Look first at an aspartate. It sat on a helix of the target, a MoaD/ThiS family protein from Myxococcia, between a serine and a glutamate, and three side chains of the starting antibody reached for it. The target belongs to a family of small proteins best known as sulfur carriers. The structures shown here were computed, and the binding effects, plausible as they may be, are likewise predictions and not measurements.

Target sequence: MRVGFYATLRKIVGTKYVEFPFSEEPALRQVIDAVLLAYPELSDELLDESGEFSHRIHLMVDGRSSKWLPGGLDTVVTTDQTIEFFPAVAGG
Starting antibody, heavy and light variable domains: VH: EVKLEESGGGLVQPGRSMKLSCVASGFNFTYSRLNWVRQSPEKGLEWIAQIRSKKRNYETYYSDSVKGRFTISRDDSKSSVYLQMKNLRSEDMGIYYCTWGPPIPINWGQGTSVTVSS VL: DVVMTQTPLSLPVSLGDQASISCRSSQSLVGSYGYRNLHWYLQKPGQSPKLLIHRASNRVSGVPDRFSGSGSGTDFTLKISRVEAEDLGVYFCSQSLKTSATFGGGTKLELK

Here is the predicted structure of the unmutated complex.
Amino acid sequence: MRVGFYATLRKIVGTKYVEFPFSEEPALRQVIDAVLLAYPELSDELLDESGEFSHRIHLMVDGRSSKWLPGGLDTVVTTDQTIEFFPAVAGG
Amino acid sequence: EVKLEESGGGLVQPGRSMKLSCVASGFNFTYSRLNWVRQSPEKGLEWIAQIRSKKRNYETYYSDSVKGRFTISRDDSKSSVYLQMKNLRSEDMGIYYCTWGPPIPINWGQGTSVTVSS
Amino acid sequence: DVVMTQTPLSLPVSLGDQASISCRSSQSLVGSYGYRNLHWYLQKPGQSPKLLIHRASNRVSGVPDRFSGSGSGTDFTLKISRVEAEDLGVYFCSQSLKTSATFGGGTKLELK
Repeated sequence: MRVGFYATLRKIVGTKYVEFPFSEEPALRQVIDAVLLAYPELSDELLDESGEFSHRIHLMVDGRSSKWLPGGLDTVVTTDQTIEFFPAVAGG
Repeated sequence: EVKLEESGGGLVQPGRSMKLSCVASGFNFTYSRLNWVRQSPEKGLEWIAQIRSKKRNYETYYSDSVKGRFTISRDDSKSSVYLQMKNLRSEDMGIYYCTWGPPIPINWGQGTSVTVSS
Repeated sequence: DVVMTQTPLSLPVSLGDQASISCRSSQSLVGSYGYRNLHWYLQKPGQSPKLLIHRASNRVSGVPDRFSGSGSGTDFTLKISRVEAEDLGVYFCSQSLKTSATFGGGTKLELK
């Protein structure tokens, strides 16, 4: 599964896209966990102070925010979908 | 190829001080949280301290068992994290691991042994 | 602090046996987004612990599928469907609800 990283997240990861193998089609929360296991450097960006997924990060599935998906982070995704992490734009 | 290499352990008398070091490579240290975890026969695995990245103002956290006696610090230019241990007690004896991987330890060093004996 | 209790403390097995290890926490490990903040490690003699399973049921890359984790709330289980010699050692559960992570006391998986 190809996962994209933008802006500050891309800088930390060192590339725009990283492939993550899954034996079964994962839920988004499992994608987040796999990313954090591979790139623990992302912890202060992706997690809030309580250790939960930060509302300041947009996790996108085919251009649609996970916040608007009926299953939220429980949404199961496939290898042909586009999965991307964006930091919230600093609203100046 | 992540490496965490602890040093500075050894024999120390009760009430004395010791400083542990950990040199890291194979990941972006400056964005990372770093931890110390110790292992003893009596208490098993015990988280000791954490230091956050520069983005989180290098905030530090300590277990109650060491708060006020131990200080975690880091030097990003050397990719190193330290544990200054003061007023050591017999219950501080054990193997001290440097760990990487919030929210959980993913990579552990090989550990450095601390023996507290008169 | 979250207290983690593992049972049994020692689990003697024959190779090929199924093994089951229990971990109980003093409070729910389910976070705000439904994450189950319980993890399993294996420590072989002379080595540091290695992460096997994170978030209750997710195997780390390279961990054989004979390892499975389950449970929620305060009760979690690690199962090994067919024990192999490389699986022997001490298993620890750990929680990550807060920075002050805590560990179970360990379960030694050993030959009869």

Each chain is numbered straight through from its first residue, not by an antibody scheme. The aspartate is target D44. In the starting model, heavy R33 formed a salt bridge with it, heavy S53 a hydrogen bond, and heavy R56 a hydrogen bond to its backbone. Nearby, heavy K55 paired with target E45, and heavy Y31 packed on target I12 and E41. The light chain covered target D33, R29 and E52, and both chains met target L37. Each design below was compared with the baseline, the best design up to that point. Try guessing each result before you hear it.

## Design 1: heavy G101W, heavy I106Y, light H54V, light R55S

In the baseline, heavy I106, in the third heavy loop, packed on target L37, while G101 in the same loop only grazed P40. Light H54 packed on D33 and L37, and light R55 formed a salt bridge with D33. Introduce all four substitutions and what you got was a predicted decline in binding, so the baseline stayed. None of the new side chains could be placed reliably. One likely contributor was the lost positive charge opposite D33, but the four changes cannot be separated.

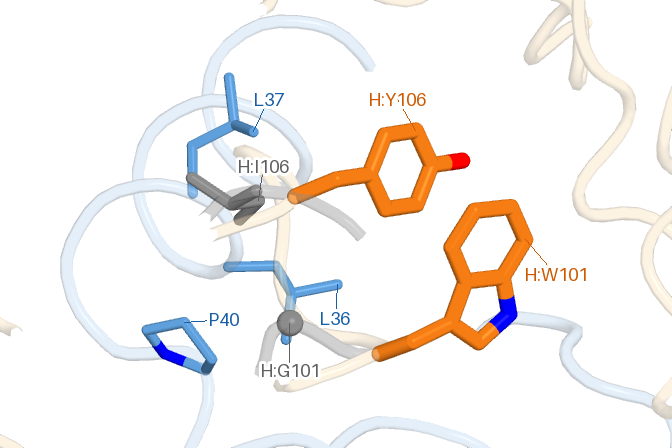
Heavy G101W and I106Y near target L36, L37 and P40, with old side chains in gray, new ones in orange and target residues in blue. Throughout, dashed lines are the polar contacts of just the one model drawn; some don't hold up in repeat predictions, and the text doesn't count them.

## Design 2: heavy R33Y

Heavy R33, in the first heavy loop, packed on target S43 and formed a salt bridge with D44. With R33Y, the association of this binder with the target was predicted to deteriorate, and the baseline was kept. The model gave no dependable position for the tyrosine. The likely reason is charge: tyrosine is neutral and cannot form a salt bridge with D44.

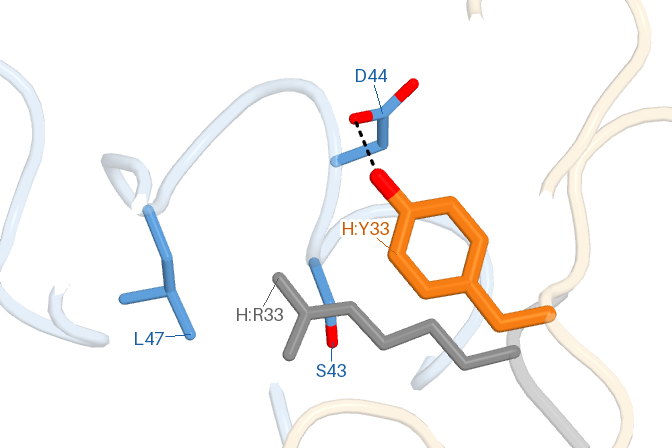
Heavy R33Y with target S43, D44 and L47.

## Design 3: heavy R56Q

Heavy R56, in the second heavy loop, packed on target D44 and hydrogen-bonded to its backbone. It also lay near the target's own R56, a like charge. R56Q appeared to impair predicted binding, and the baseline was unchanged. The glutamine's placement was uncertain. Glutamine can still hydrogen-bond but carries no charge, which probably mattered beside so acidic a patch.

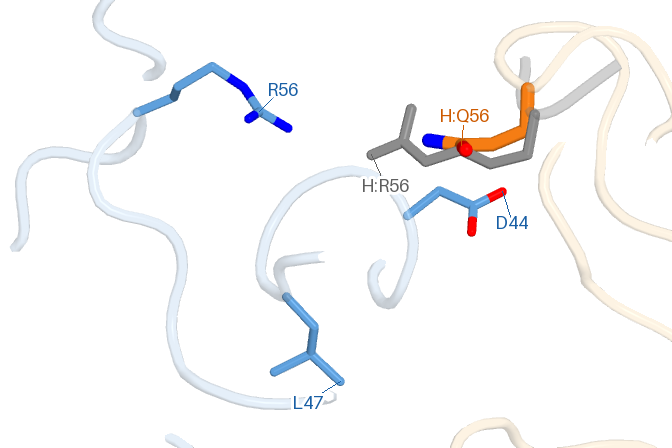
Heavy R56Q with target D44, L47 and R56.

## Design 4: light Y33Q

Light Y33, in the first light loop, packed on target E52, F53 and L73, while its backbone hydrogen-bonded to R29 and E52. Introduce Y33Q and what you got was a predicted improvement in binding, and this design became the new baseline. The backbone bonds remained, as did the packing on E52 and F53. Contact with L73 went, and so did neighboring light S32's packing on E52. The glutamine side chain added a hydrogen bond to the backbone of F53, which may be what a polar side chain offered here.

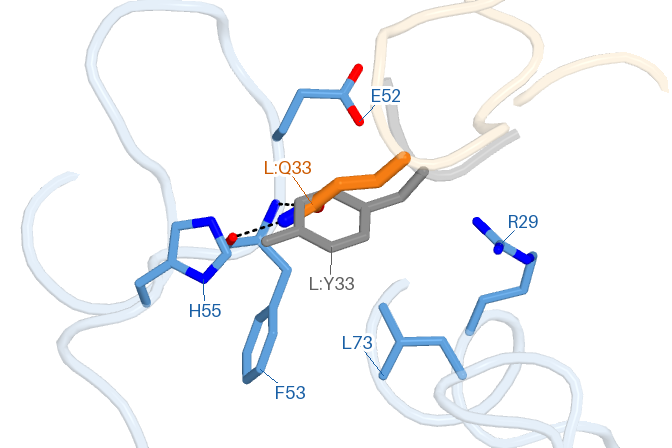
Light Y33Q with target R29, E52, F53, H55 and L73.

## Design 5: heavy R33H, heavy K55H, heavy R56L, light R55H

These were four basic residues facing acidic ones. In the new baseline, heavy R33 paired with target D44, heavy K55 with E45, heavy R56 with E49, and light R55 with D33. With all four replaced, the association of this binder with the target was predicted to deteriorate badly, and the baseline stayed. No new side chain had a trustworthy position. Leucine is uncharged and histidine is often neutral, so a broad loss of positive charge is the likely cause, though the shares are unknown.

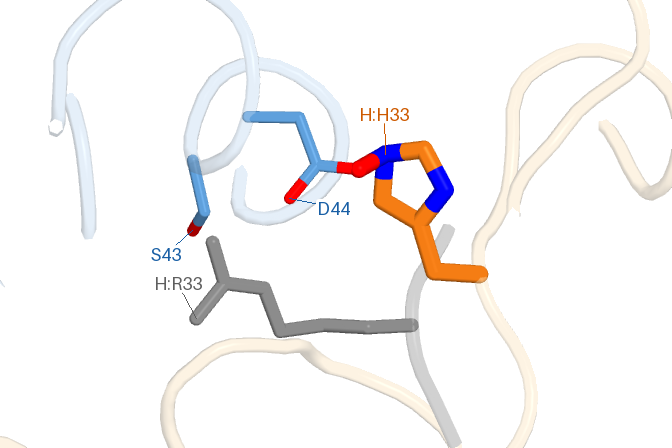
Heavy R33H with target S43 and D44.

## Design 6: heavy Y31D

Heavy Y31, in the first heavy loop, packed on target I12 and E41. Y31D appeared to impair predicted binding, and the baseline was retained. The aspartate only grazed I12, E41 and D44. Elsewhere, heavy R33 lost its packing on S43, heavy K55 its packing on E45, and heavy S53 its backbone hydrogen bond to D44. The substitution removed an aromatic ring and put a negative charge near acidic residues, a plausible reason for the result.

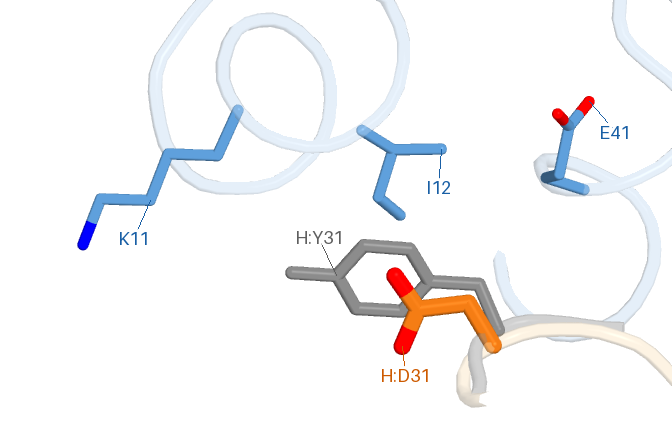
Heavy Y31D with target K11, I12 and E41.

## Design 7: heavy Y31R

The same tyrosine, with the same contacts on I12 and E41, now gave way to a positive charge. Introduce Y31R and what you got was a predicted decline in binding, with no change of baseline. The arginine packed on I12 but no longer on E41, and heavy R33, S53 and K55 lost the same contacts as in the previous design. Light Y35 gained packing on E52 and F53. Since neither charge served here, the aromatic surface itself was probably what counted.

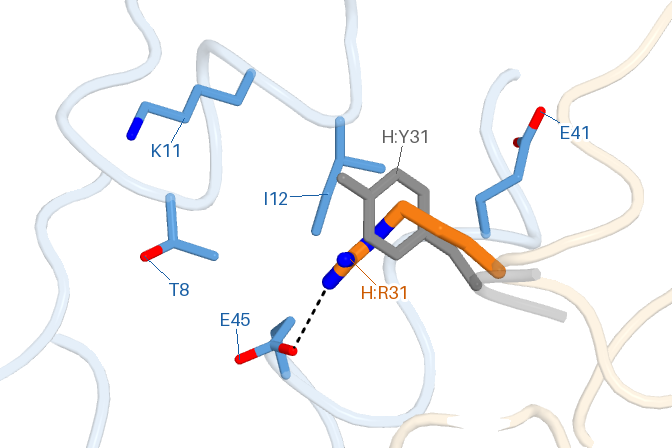
Heavy Y31R with target T8, K11, I12, E41 and E45.

## Design 8: heavy R33A, heavy I106E, light Y35P, light H54Y

Heavy R33 held its salt bridge with target D44, heavy I106 packed on L37, light Y35 on R29, and light H54 on D33 and L37. With these four substitutions, the association of this binder with the target was predicted to deteriorate sharply, and the baseline stood. The new side chains had no settled positions. Losing the charge opposite D44 and placing a charged glutamate against greasy L37 both look unfavorable, but neither can be singled out.

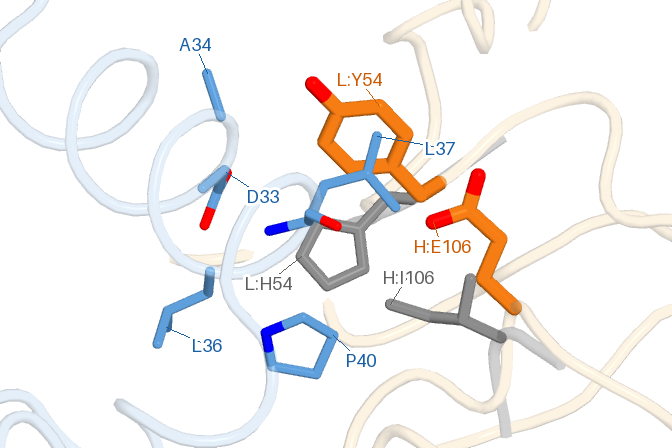
Light H54Y and heavy I106E with target D33, A34, L36, L37 and P40.

## Design 9: heavy P102M

Heavy P102, in the third heavy loop, packed on target S43. P102M appeared to have no effect on predicted binding, and the baseline was left as it was. The methionine brushed L36, P40, S43 and L47 without settling on any. Heavy R52 gained a salt bridge with E49 and light S32 gained hydrogen bonds to E52, while light Q33 lost its packing on F53. These gains and losses may have roughly cancelled.

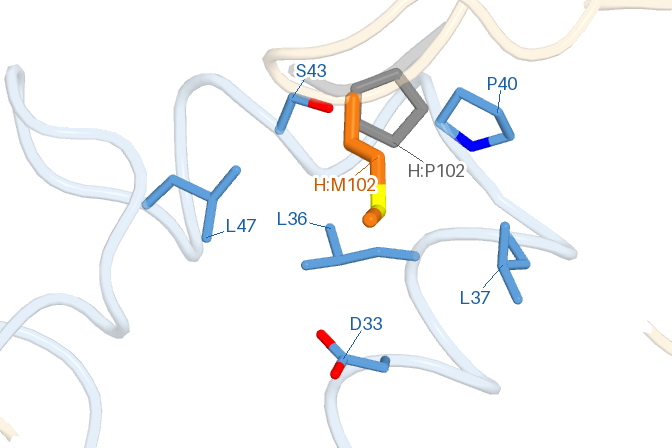
Heavy P102M with target D33, L36, L37, P40, S43 and L47.

## Design 10: light Y35N

Light Y35, in the first light loop, packed on target R29. Introduce Y35N and what you got was a predicted improvement in binding, and this design became the baseline. The asparagine hydrogen-bonded to both R29 and E52, although heavy P102 lost its packing on S43. A small polar side chain probably suited this charged pair better than a ring.

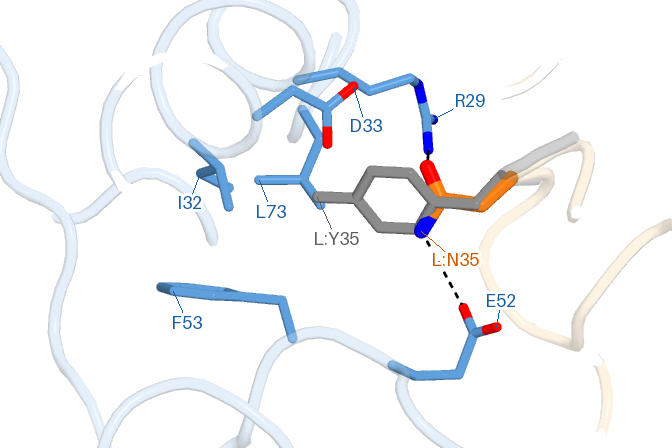
Light Y35N with target R29, I32, D33, E52, F53 and L73.

## Design 11: heavy S53A, heavy P102I, heavy I106L, light R55Q

Heavy S53 hydrogen-bonded to target D44 through both side chain and backbone. Heavy P102 packed on L36 and P40, and heavy I106 on L37. Light R55 paired with D33 and hydrogen-bonded to the backbone of G51. With this set, the association of this binder with the target was predicted to deteriorate sharply, and the baseline remained. Leucine kept the L37 contact and isoleucine moved to S43, but A53 and Q55 merely grazed their old partners. The lost polar and charged contacts are the likelier cause, though unproven.

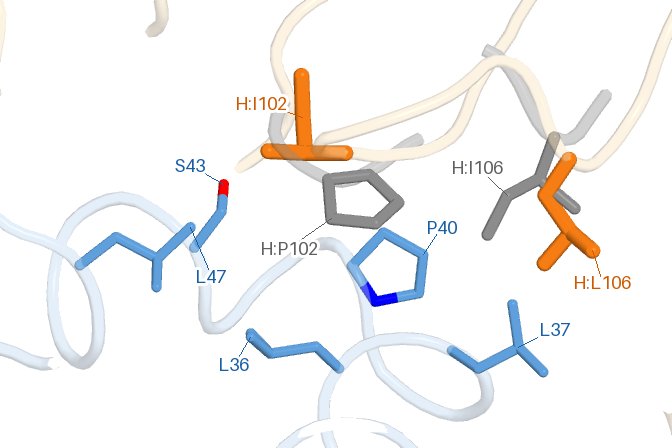
Heavy P102I and I106L with target L36, L37, P40, S43 and L47.

## Design 12: heavy Y31N, heavy G101S, heavy I106V, light R55D

Heavy Y31 packed on target I12 and E41, heavy I106 on L37, and heavy G101 lightly touched P40 and S43. Light R55 held its salt bridge with D33. Together these substitutions appeared to impair predicted binding severely, and the baseline was not replaced. The new side chains were poorly defined. R55D set one negative charge opposite another, a plausible contributor among four.

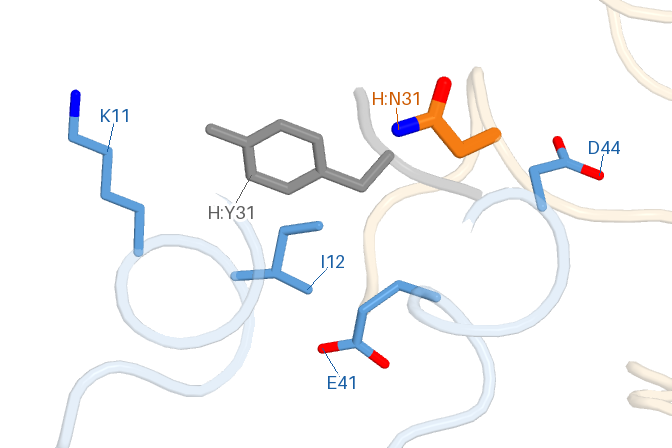
Heavy Y31N with target K11, I12, E41 and D44.

## Design 13: heavy P102A, heavy P105L, light G31S, light V60F

Heavy P102 packed on target L36 and P40, while P105, in the same loop, had no steady contact. Light G31 grazed E52, and light V60, in the second light loop, grazed L37. Introduce these four and what you got was a predicted improvement in binding, and this design became the baseline. The backbone of A102 hydrogen-bonded to S43, S31 hydrogen-bonded to E52, and F60 packed on L37. L105 still touched nothing steadily. Heavy I104 also gained packing on L37, heavy I106 on P40, and light H54 a hydrogen bond to D33. More greasy contact around L37 may have helped, but no single substitution can claim the gain.

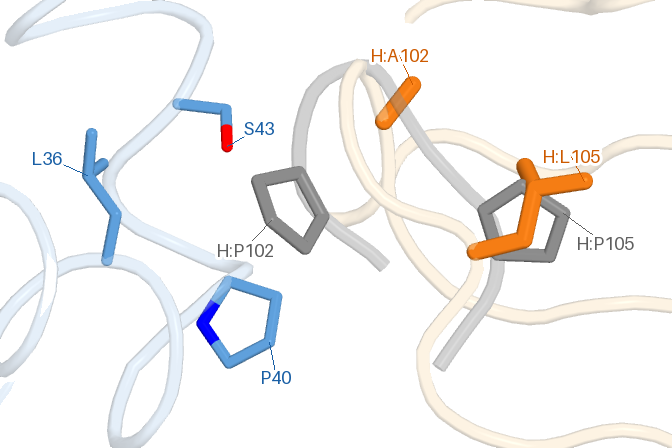
Heavy P102A and P105L with target L36, P40 and S43.

## Design 14: heavy A102I

The backbone of heavy A102 hydrogen-bonded to target S43. With A102I, the association of this binder with the target was predicted to deteriorate, and the baseline stayed. That bond survived, but heavy I106 lost its packing on P40. The larger side chain made no contact of its own, so its bulk may have cost more than it gave.

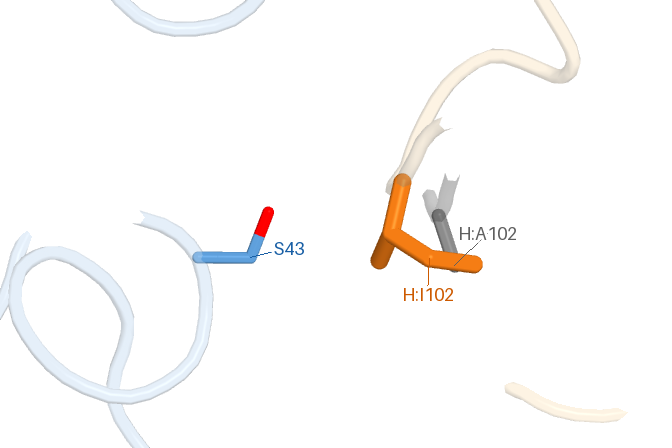
Heavy A102I with target S43.

## Design 15: heavy N28Y, heavy Y31F, heavy I104V, light S31W

Heavy N28 packed on target E41 and hydrogen-bonded to it through its backbone. Heavy Y31 packed on I12 and E41, heavy I104 on L37, and light S31 hydrogen-bonded to E52. The four substitutions appeared to impair predicted binding severely, and the baseline held its place. Y28 kept the E41 contacts and added I12, and F31 packed as the tyrosine had. V104, however, barely reached L37. W31 shifted to S50 and G51, and light Q33 lost its hydrogen bonds to E52 and F53. The bulky tryptophan may have disturbed that loop, but the set cannot be untangled.

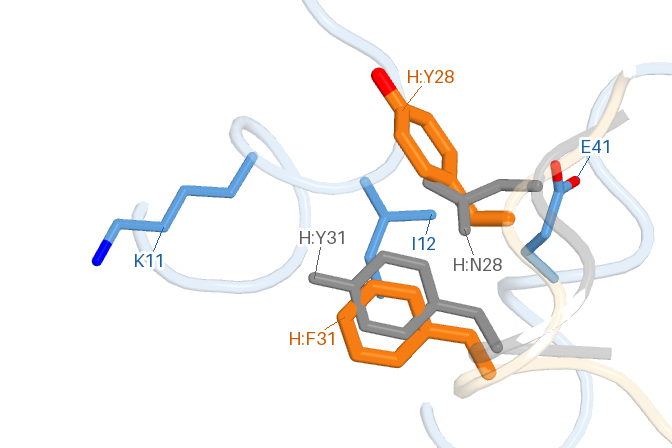
Heavy N28Y and Y31F with target K11, I12 and E41.

## Design 16: heavy F27W, heavy I104F, heavy I106K, light Q33H

Heavy F27 grazed target E41, I104 packed on L37, and I106 packed on L37 and P40. Light Q33 hydrogen-bonded to R29, E52 and F53. Introduce these four and what you got was a predicted decline in binding, so the baseline carried through. W27 packed on E41, F104 spread over D33, L36 and L37, and K106 hydrogen-bonded to the backbone of L37. Against that, H33 lost its bonds to E52 and F53, heavy N28 its contacts with E41, and light H54 its bond to D33. Those lost polar contacts may have outweighed the added packing.

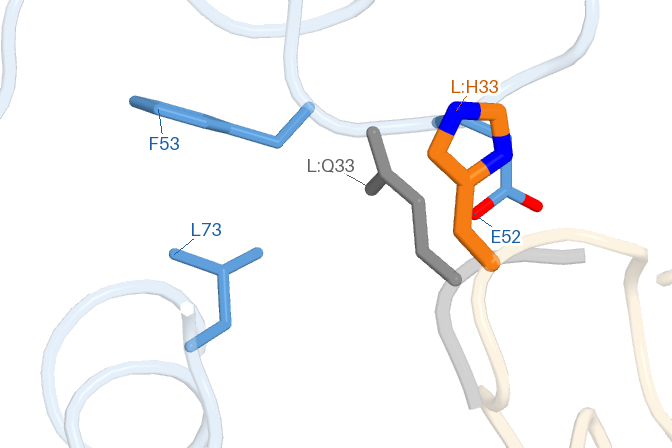
Light Q33H with target E52, F53 and L73.

## Where the baseline ended

The best design overall was the thirteenth, which also carried light Y33Q and Y35N from earlier. It was predicted to bind far better than the starting antibody.

Final sequence: VH: EVKLEESGGGLVQPGRSMKLSCVASGFNFTYSRLNWVRQSPEKGLEWIAQIRSKKRNYETYYSDSVKGRFTISRDDSKSSVYLQMKNLRSEDMGIYYCTWGAPILINWGQGTSVTVSS VL: DVVMTQTPLSLPVSLGDQASISCRSSQSLVSSQGNRNLHWYLQKPGQSPKLLIHRASNRFSGVPDRFSGSGSGTDFTLKISRVEAEDLGVYFCSQSLKTSATFGGGTKLELK

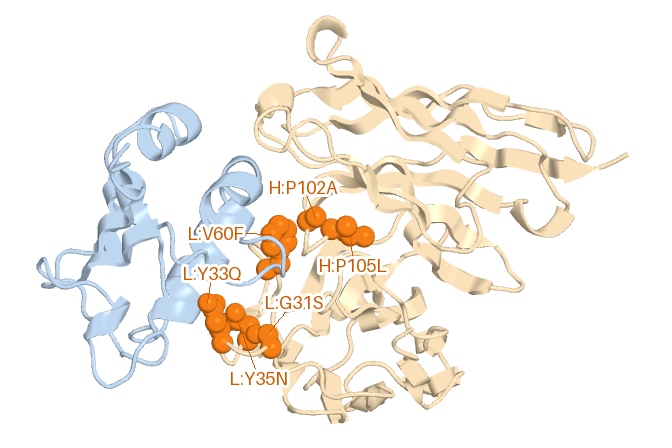
The whole final complex, with the target in pale blue, the binder in pale orange and the side chains that differ from the start as orange spheres.

## What this target wants from a binder

The predictions favor positive charge over the acidic patch. Heavy R33 and R56, around target D44, each looked worse when replaced alone. Heavy K55 facing E45 and light R55 facing D33 fit the same picture, but they changed only in groups. So did heavy S53, whose hydrogen bonds to D44 seem worth keeping.

Heavy position 31 favored an aromatic side chain over I12 and E41. Aspartate and arginine each failed there alone in the predictions. Phenylalanine kept the contacts, but its group fared badly, so its own effect is unknown.

On the light chain, polar amides looked better than tyrosine: glutamine at 33, reaching the backbone of F53, and asparagine at 35, by R29. Serine at 31 came in with a favorable group and tryptophan there with a poor one, which hints at keeping that position small.

Around L37, greasy side chains at heavy 104 and 106 and light 60 are a reasonable choice. Every group that altered I106 was predicted to do worse, even with leucine or valine, though other changes came along each time. At heavy 102, methionine matched proline, and isoleucine was worse than alanine, so filling that spot with bulk is best avoided. Above all, avoid giving up positive charge near D44, and be wary of placing negative charge against the target's acidic residues.